Client: The target is 8-oxo-dGTP diphosphatase from Gammaproteobacteria.

Target sequence: MQRNTKSAQAGFVVLGVNMQTNIIHVAVGVIIRQQQILLALRSSKQHQGGKWEFPGGKVEASETVQQALARELLEEVAIEVTNSSAFMQLEYAYPEKTVLLDIYLVSSFTGEPHGREGQPLRWVDIAELGSIEFPDANQPIVERIKQYFASLDAQ

Starting minibinder: QPPPLPRIRVRFADPLSPEQVLPIMRAFFRAMAKRIDSPEGLRRLAEALEEGFREWLRRRAEEAAQ

Backbone model:
């Protein structure tokens, strides 16, 4: 095999529950502009409200993940994605459901972002991501983002 | 009795070195450890993460030998 297959590029698996009943597939956008990442404030009425998160939403059965990402970002933050690429996937399999986070870098878009549902948005310097309160499940994503941009700076 | 650990699967778009994977594993440990309040549960979590890392290294080494 000359190169990694998609499964061969996988990181690691932690032993856990072996049953899987429902899969919630979520498209997640890491939206980049000039060394900053766009975050949205999670509603205080939702689970873990009051924390910042990456924009995105559920992938519908009739969509690819990139179609869902484009739809959700237009609906939530008023941007039209013009370039995105796969970055990372996180699958958390719990007894009652599995959550698959499918994370894409959004490296170009048109439109000026604003919260179409009234949610505050914030551009955050990548160097300052460590000071942002994210949901616990997003911490590995934050670490990978910091690594990715550090490697670009070293080029 | 400690709650069961979720099964976690991670895939990266780019190939990563062990030095890049370790901080990500630490982030997983910190996130999961918040829900564990016993030394036994923390040991089980650490062992599961270490086993996952060894398996990743093994697969990476096998791939490099191809």

Consultant: Every structure and every change in binding here is computed, not measured.

Client: The first step pairs Pro15→Thr, in a binder loop, with Arg35→Lys, in its first helix. What happens?

Consultant: The variant is a far poorer predicted binder, and the model cannot place it reliably. Pro15 has no lasting target contact and Arg35 only grazes the target's Gln48, so contacts don't explain the drop. Neither swap can be singled out, and the start remains the incumbent.

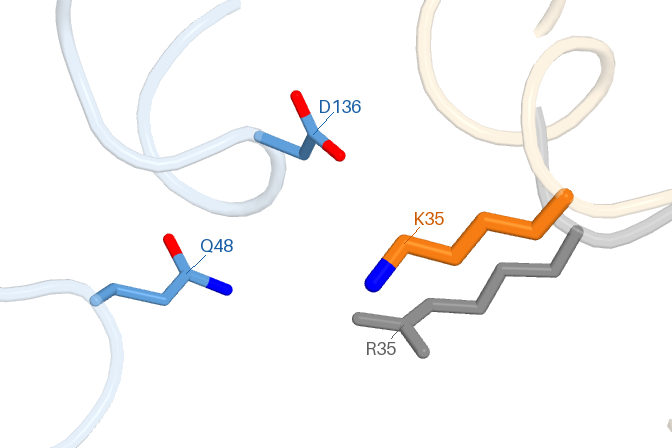
Arg35→Lys overlaid on the earlier pose near Gln48 and Asp136, with the old side chain gray, the new one orange and target residues blue. Throughout, dashed lines are the polar contacts of just the one model drawn; the discussion ignores those that don't recur across predictions.

Client: What about Phe28→Met, in the same helix?

Consultant: Predicted binding is essentially unchanged, so the incumbent stays. The ring rests against the target's Phe12, Leu90, Tyr92 and Pro140, while methionine keeps only Pro140. An aromatic ring seems dispensable here.

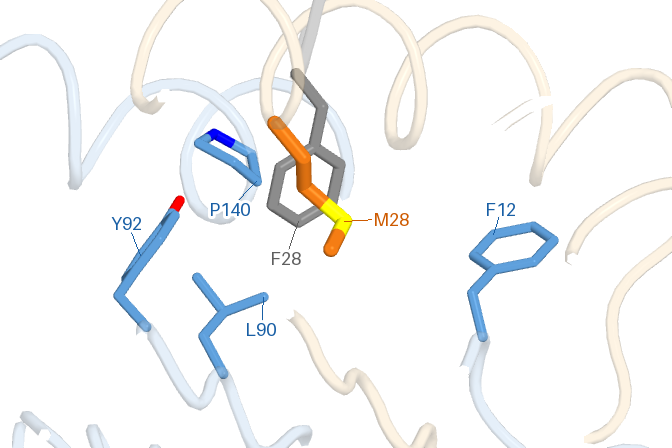
Phe28→Met with the target's Phe12, Leu90, Tyr92 and Pro140.

Client: And Gly52→Ala, in the second helix?

Consultant: That is computed to be favorable and becomes the incumbent. Glycine just brushes the target's Phe12 and Val13, whereas alanine nestles against Phe12 and Val14. The binder's Arg7 also gains contact with target residues Leu15 to Val17. The methyl group may fill a small hydrophobic gap and steady the helix.

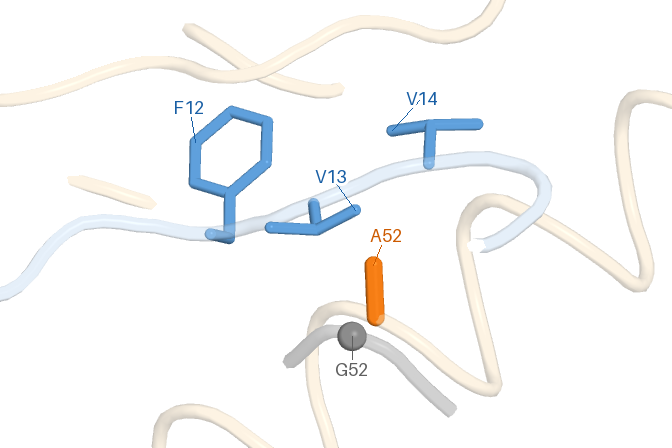
Gly52→Ala with the target's Phe12, Val13 and Val14.

Client: How does Ala52→Ile fare?

Consultant: It is much less likely to bind, by the model. Isoleucine loses alanine's contacts, and Arg7 loses those it has just gained. A bulky, branched side chain probably doesn't fit, so alanine stays.

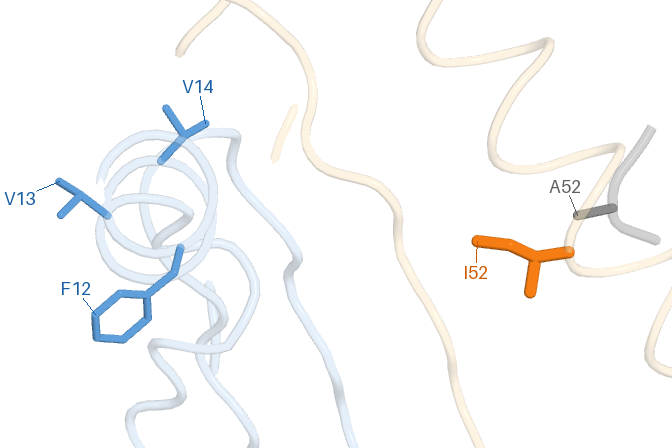
Ala52→Ile with the target's Phe12, Val13 and Val14.

Client: Suppose the binder takes Phe12→Arg in its strand and Ala48→Arg in its second helix?

Consultant: The pair is computed to be highly unfavorable, with no trustworthy pose, and is dropped. In the incumbent, the binder's Phe12 lies against the target's Gly11, Phe12, Met88 and Arg144, and Ala48 touches the target's Leu15. Both swaps put charge into largely nonpolar contacts, so either could be responsible.

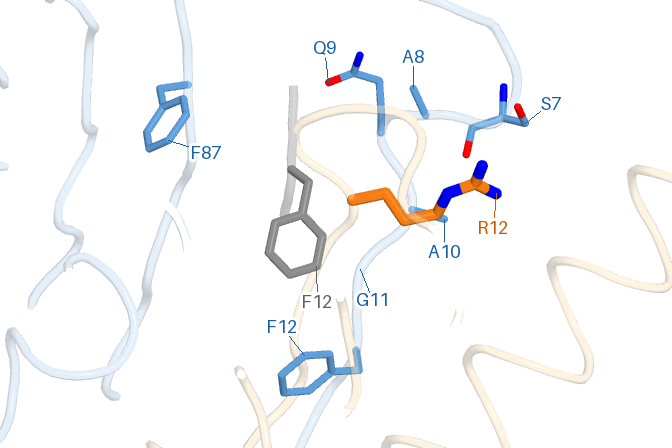
Phe12→Arg overlaid on the earlier pose, with the target's Ser7 through Phe12 and Phe87.

Client: What does Lys34→Arg do in the first helix?

Consultant: It is about as likely to bind, by the model. Both side chains form a salt bridge with the target's Asp136, so either positive group seems to serve. The incumbent keeps lysine.

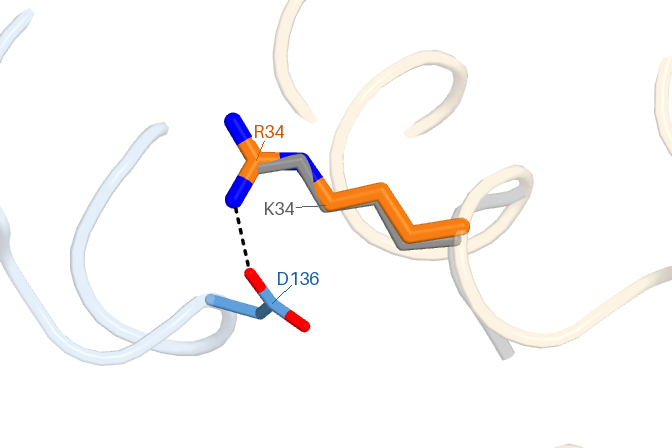
Lys34→Arg with the target's Asp136.

Client: And Arg44→Lys in the second?

Consultant: The swap is computed to be neutral and isn't kept. It preserves the charge, and neither residue touches the target consistently.

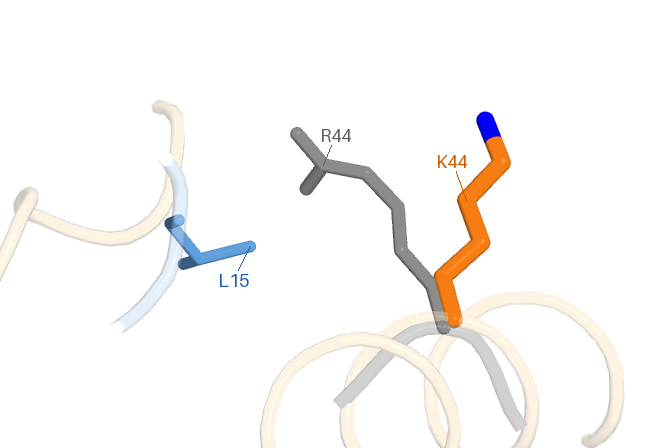
Arg44→Lys with the target's Leu15.

Client: Next is Glu63→Thr, near the end of that helix.

Consultant: This is a better predicted binder and the new incumbent. Glutamate only skims the target's Ser7 and threonine makes no stable contact, so local chemistry doesn't explain it. The pose shifts: Ala27 meets the target's Glu143, and Arg35 pairs with its Glu133 while nearing its like-charged Lys51. Arg7 leaves the target's Leu15 to Val17.

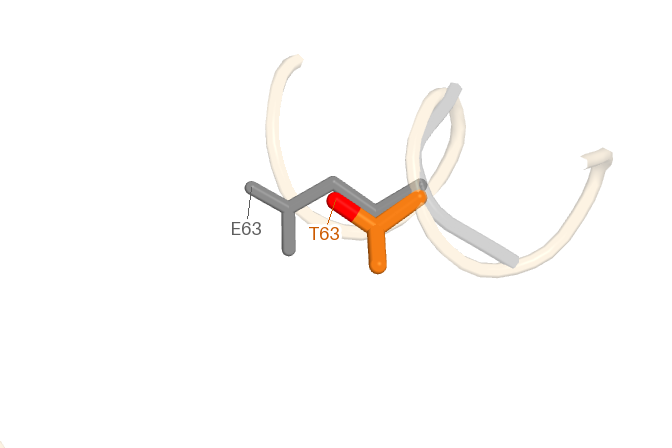
Glu63→Thr, with the old binder overlaid on the new pose and no target residue close enough to draw.

Client: What comes of Phe12→Met in the binder's strand?

Consultant: Binding is computed to be far weaker, and phenylalanine stays. The ring now contacts the target's Met88 and Arg144, but methionine reaches only Met88. A flat aromatic face can lie against arginine, which a flexible nonpolar chain probably cannot imitate.

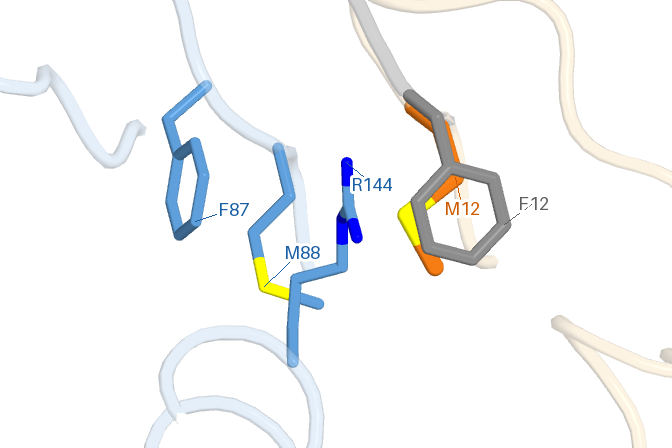
Phe12→Met with the target's Phe87, Met88 and Arg144.

Client: How about Ala27→Ser, in the first helix?

Consultant: It makes a comparable predicted binder, leaving the incumbent in place. Both small residues sit against the target's Glu143, and the hydroxyl adds no evident hydrogen bond.

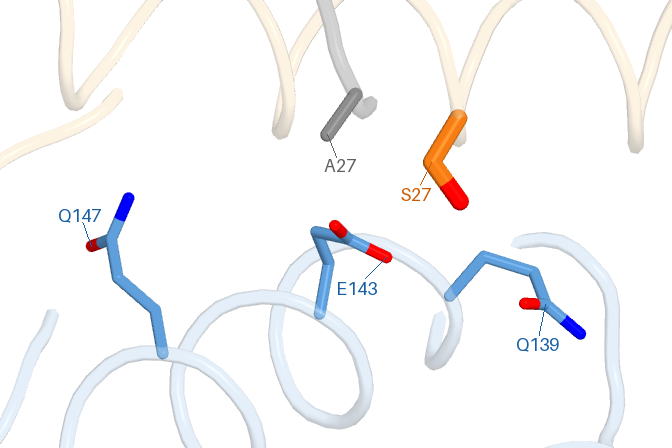
Ala27→Ser with the target's Gln139, Glu143 and Gln147.

Client: And its neighbor, with Phe28→Leu?

Consultant: That design is more likely to bind, by the model, and takes over as incumbent. In this pose phenylalanine touches only the target's Pro140, while leucine reaches Tyr92 too. Its compact, branched shape may seat the helix better, as Pro23 and Ala31 gain contacts with the target's Glu143 and Asp136. Arg35 moves away from both Lys51 and Glu133.

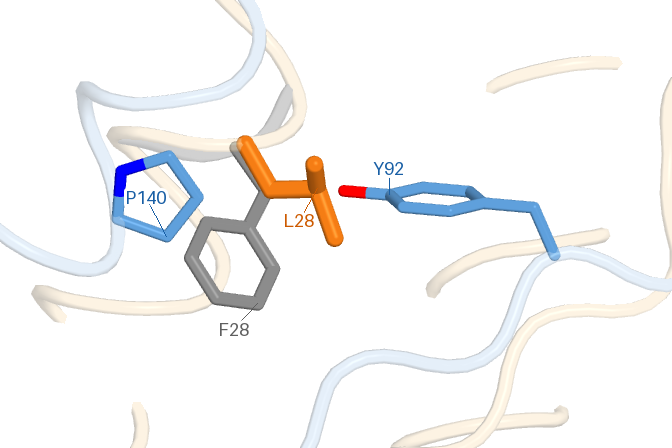
Phe28→Leu with the target's Tyr92 and Pro140, the old binder overlaid on the new pose.

Client: What if Leu16→Glu, in the loop after the strand, comes with Ala27→Leu?

Consultant: Together they give a much poorer predicted binder and are discarded. Leu16 rests on the target's Arg144, and glutamate loses that contact despite its opposite charge. Leu27 presses on the target's Gln139, Pro140 and Glu143, which alanine now only grazes. Lost loop packing or crowding could each account for the result.

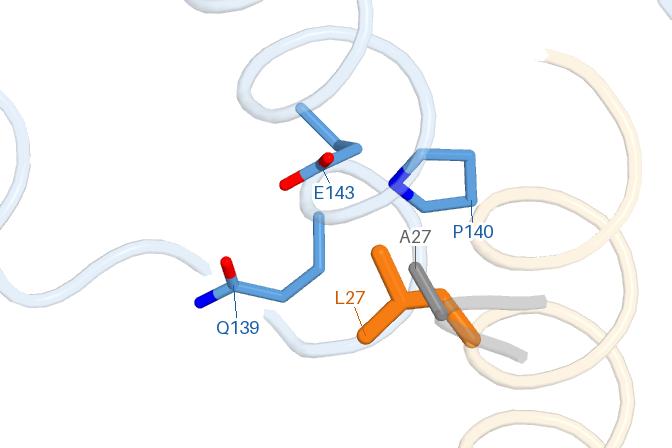
Ala27→Leu with the target's Gln139, Pro140 and Glu143.

Client: Now Pro6→Ile, at the start of the strand, plus Ala31→Glu, in the first helix?

Consultant: The net effect is computed to be negligible, so neither is kept. Proline lies along the target's Tyr92, Ala93 and Tyr94. Isoleucine trades Tyr92 for Pro95 and adds a backbone hydrogen bond to Ala93. Glu31 keeps alanine's contact with the target's Gln139 but loses Asp136, perhaps through repulsion. A gain and a loss may be cancelling.

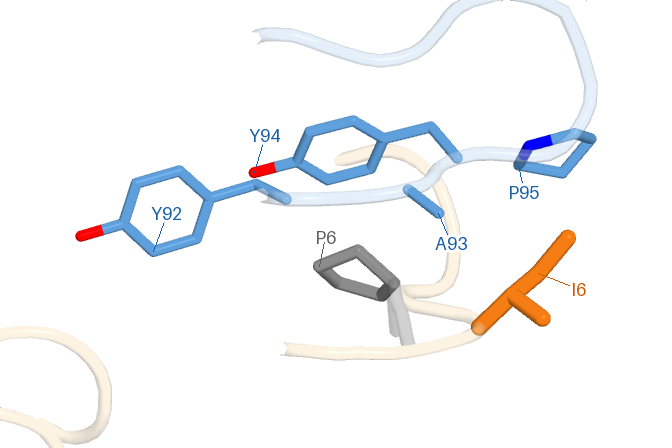
Pro6→Ile with the target's Tyr92, Ala93, Tyr94 and Pro95.

Client: What does the model make of Leu28→Lys?

Consultant: It is computed to be unfavorable, and leucine remains. Lysine gives up the target's Tyr92 and Pro140 for a hydrogen bond to the backbone of Glu91. The pose shifts, and Pro6 loses its contacts with the target's strand. This patch apparently prefers a nonpolar partner.

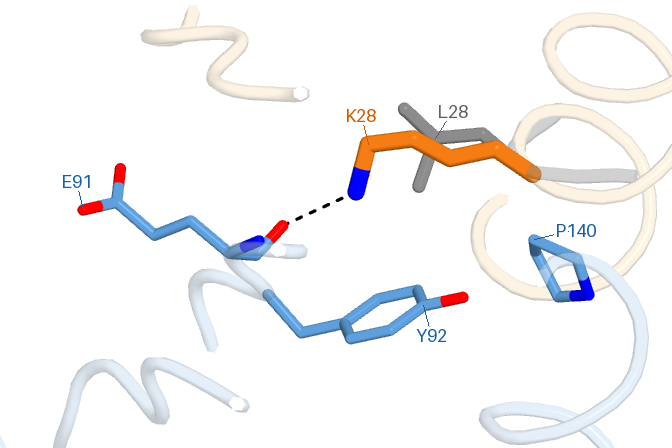
Leu28→Lys with the target's Glu91, Tyr92 and Pro140, the old binder overlaid on the new pose.

Client: And Thr63→Glu, restoring the original residue?

Consultant: Predicted binding holds level, and the incumbent retains threonine. Neither residue engages the target steadily, which casts doubt on crediting the earlier gain to threonine itself.

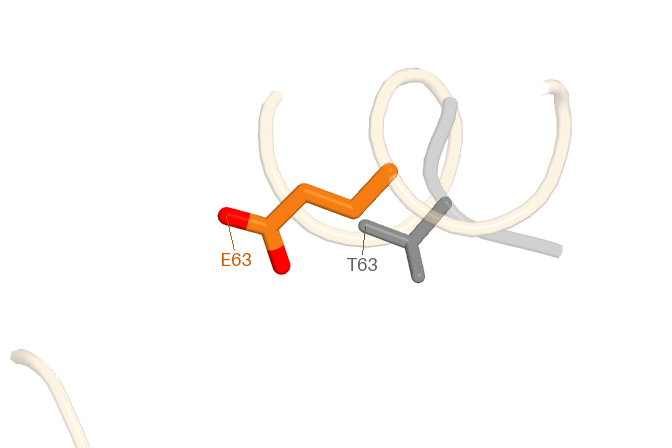
Thr63→Glu, with no target residue close enough to draw.

Client: How about Asp14→Leu, in the loop after the strand, with Ala31→Lys?

Consultant: The variant is less likely to bind, by the model, and is set aside. Leu14 exchanges aspartate's salt bridge with the target's Arg144 for contact with its Tyr148. Lys31 touches the target's Asp136 and Gln139 as alanine does, without forming a salt bridge. The lost charge pair is a plausible cause, though the swaps aren't separated.

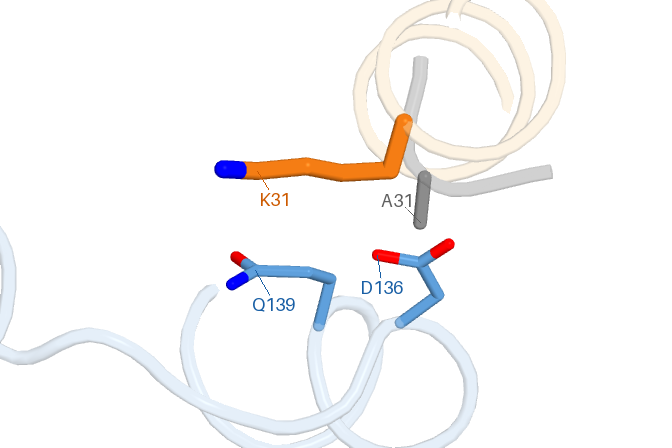
Ala31→Lys with the target's Asp136 and Gln139.

Client: And Pro6→Gln together with Met25→Leu, in the first helix?

Consultant: The combination is a better predicted binder and becomes the incumbent. Gln6 replaces proline's packing with a backbone hydrogen bond to the target's Ala93 and contact with Pro95. Unlike proline, it has a backbone NH, which may extend the strand pairing. Pro3 and Leu5 also settle onto the target's Tyr94, and Leu5 onto Tyr92. Neither residue at position 25 holds a target contact here. Still, Ile6 makes the same hydrogen bond without a net gain, so neither swap earns sole credit.

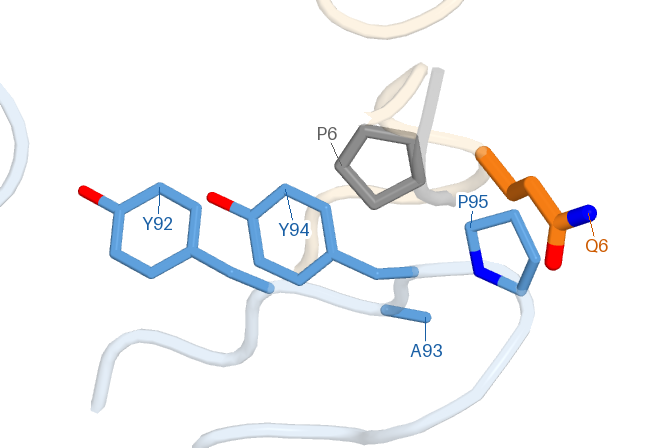
Pro6→Gln with the target's Tyr92, Ala93, Tyr94 and Pro95.

Client: Which design is best overall?

Consultant: That one, carrying Pro6→Gln, Met25→Leu, Phe28→Leu, Gly52→Ala and Glu63→Thr. It is a far better predicted binder than the start, with a confidently modelled interface.

Final sequence: QPPPLQRIRVRFADPLSPEQVLPILRALFRAMAKRIDSPEGLRRLAEALEEAFREWLRRRAETAAQ

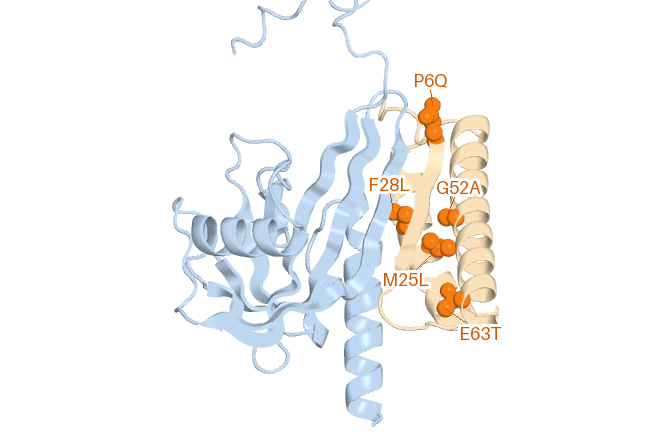
The final complex, with the target pale blue, the binder pale orange and side chains that differ from the start as orange spheres.

Client: So what does this target want from a binder?

Consultant: The predictions favor a strand, binder residues 6 to 13, whose backbone pairs with the target's Phe87, Gln89, Glu91 and Ala93, with Arg7 and Arg9 forming salt bridges to Glu91. Around the target's Arg144, they favor an aromatic ring at binder position 12, probably supported by an acid at 14 and a nonpolar residue at 16. On the first helix, leucine at 28 best suits the target's Tyr92 and Pro140, small residues suffice at 27 and 31, and a positive side chain at 34 or 35 can pair with its Asp136.

They disfavor replacing the ring at 12, putting lysine at 28, or enlarging alanine to isoleucine at 52, even though that position has no steady target contact in the final pose.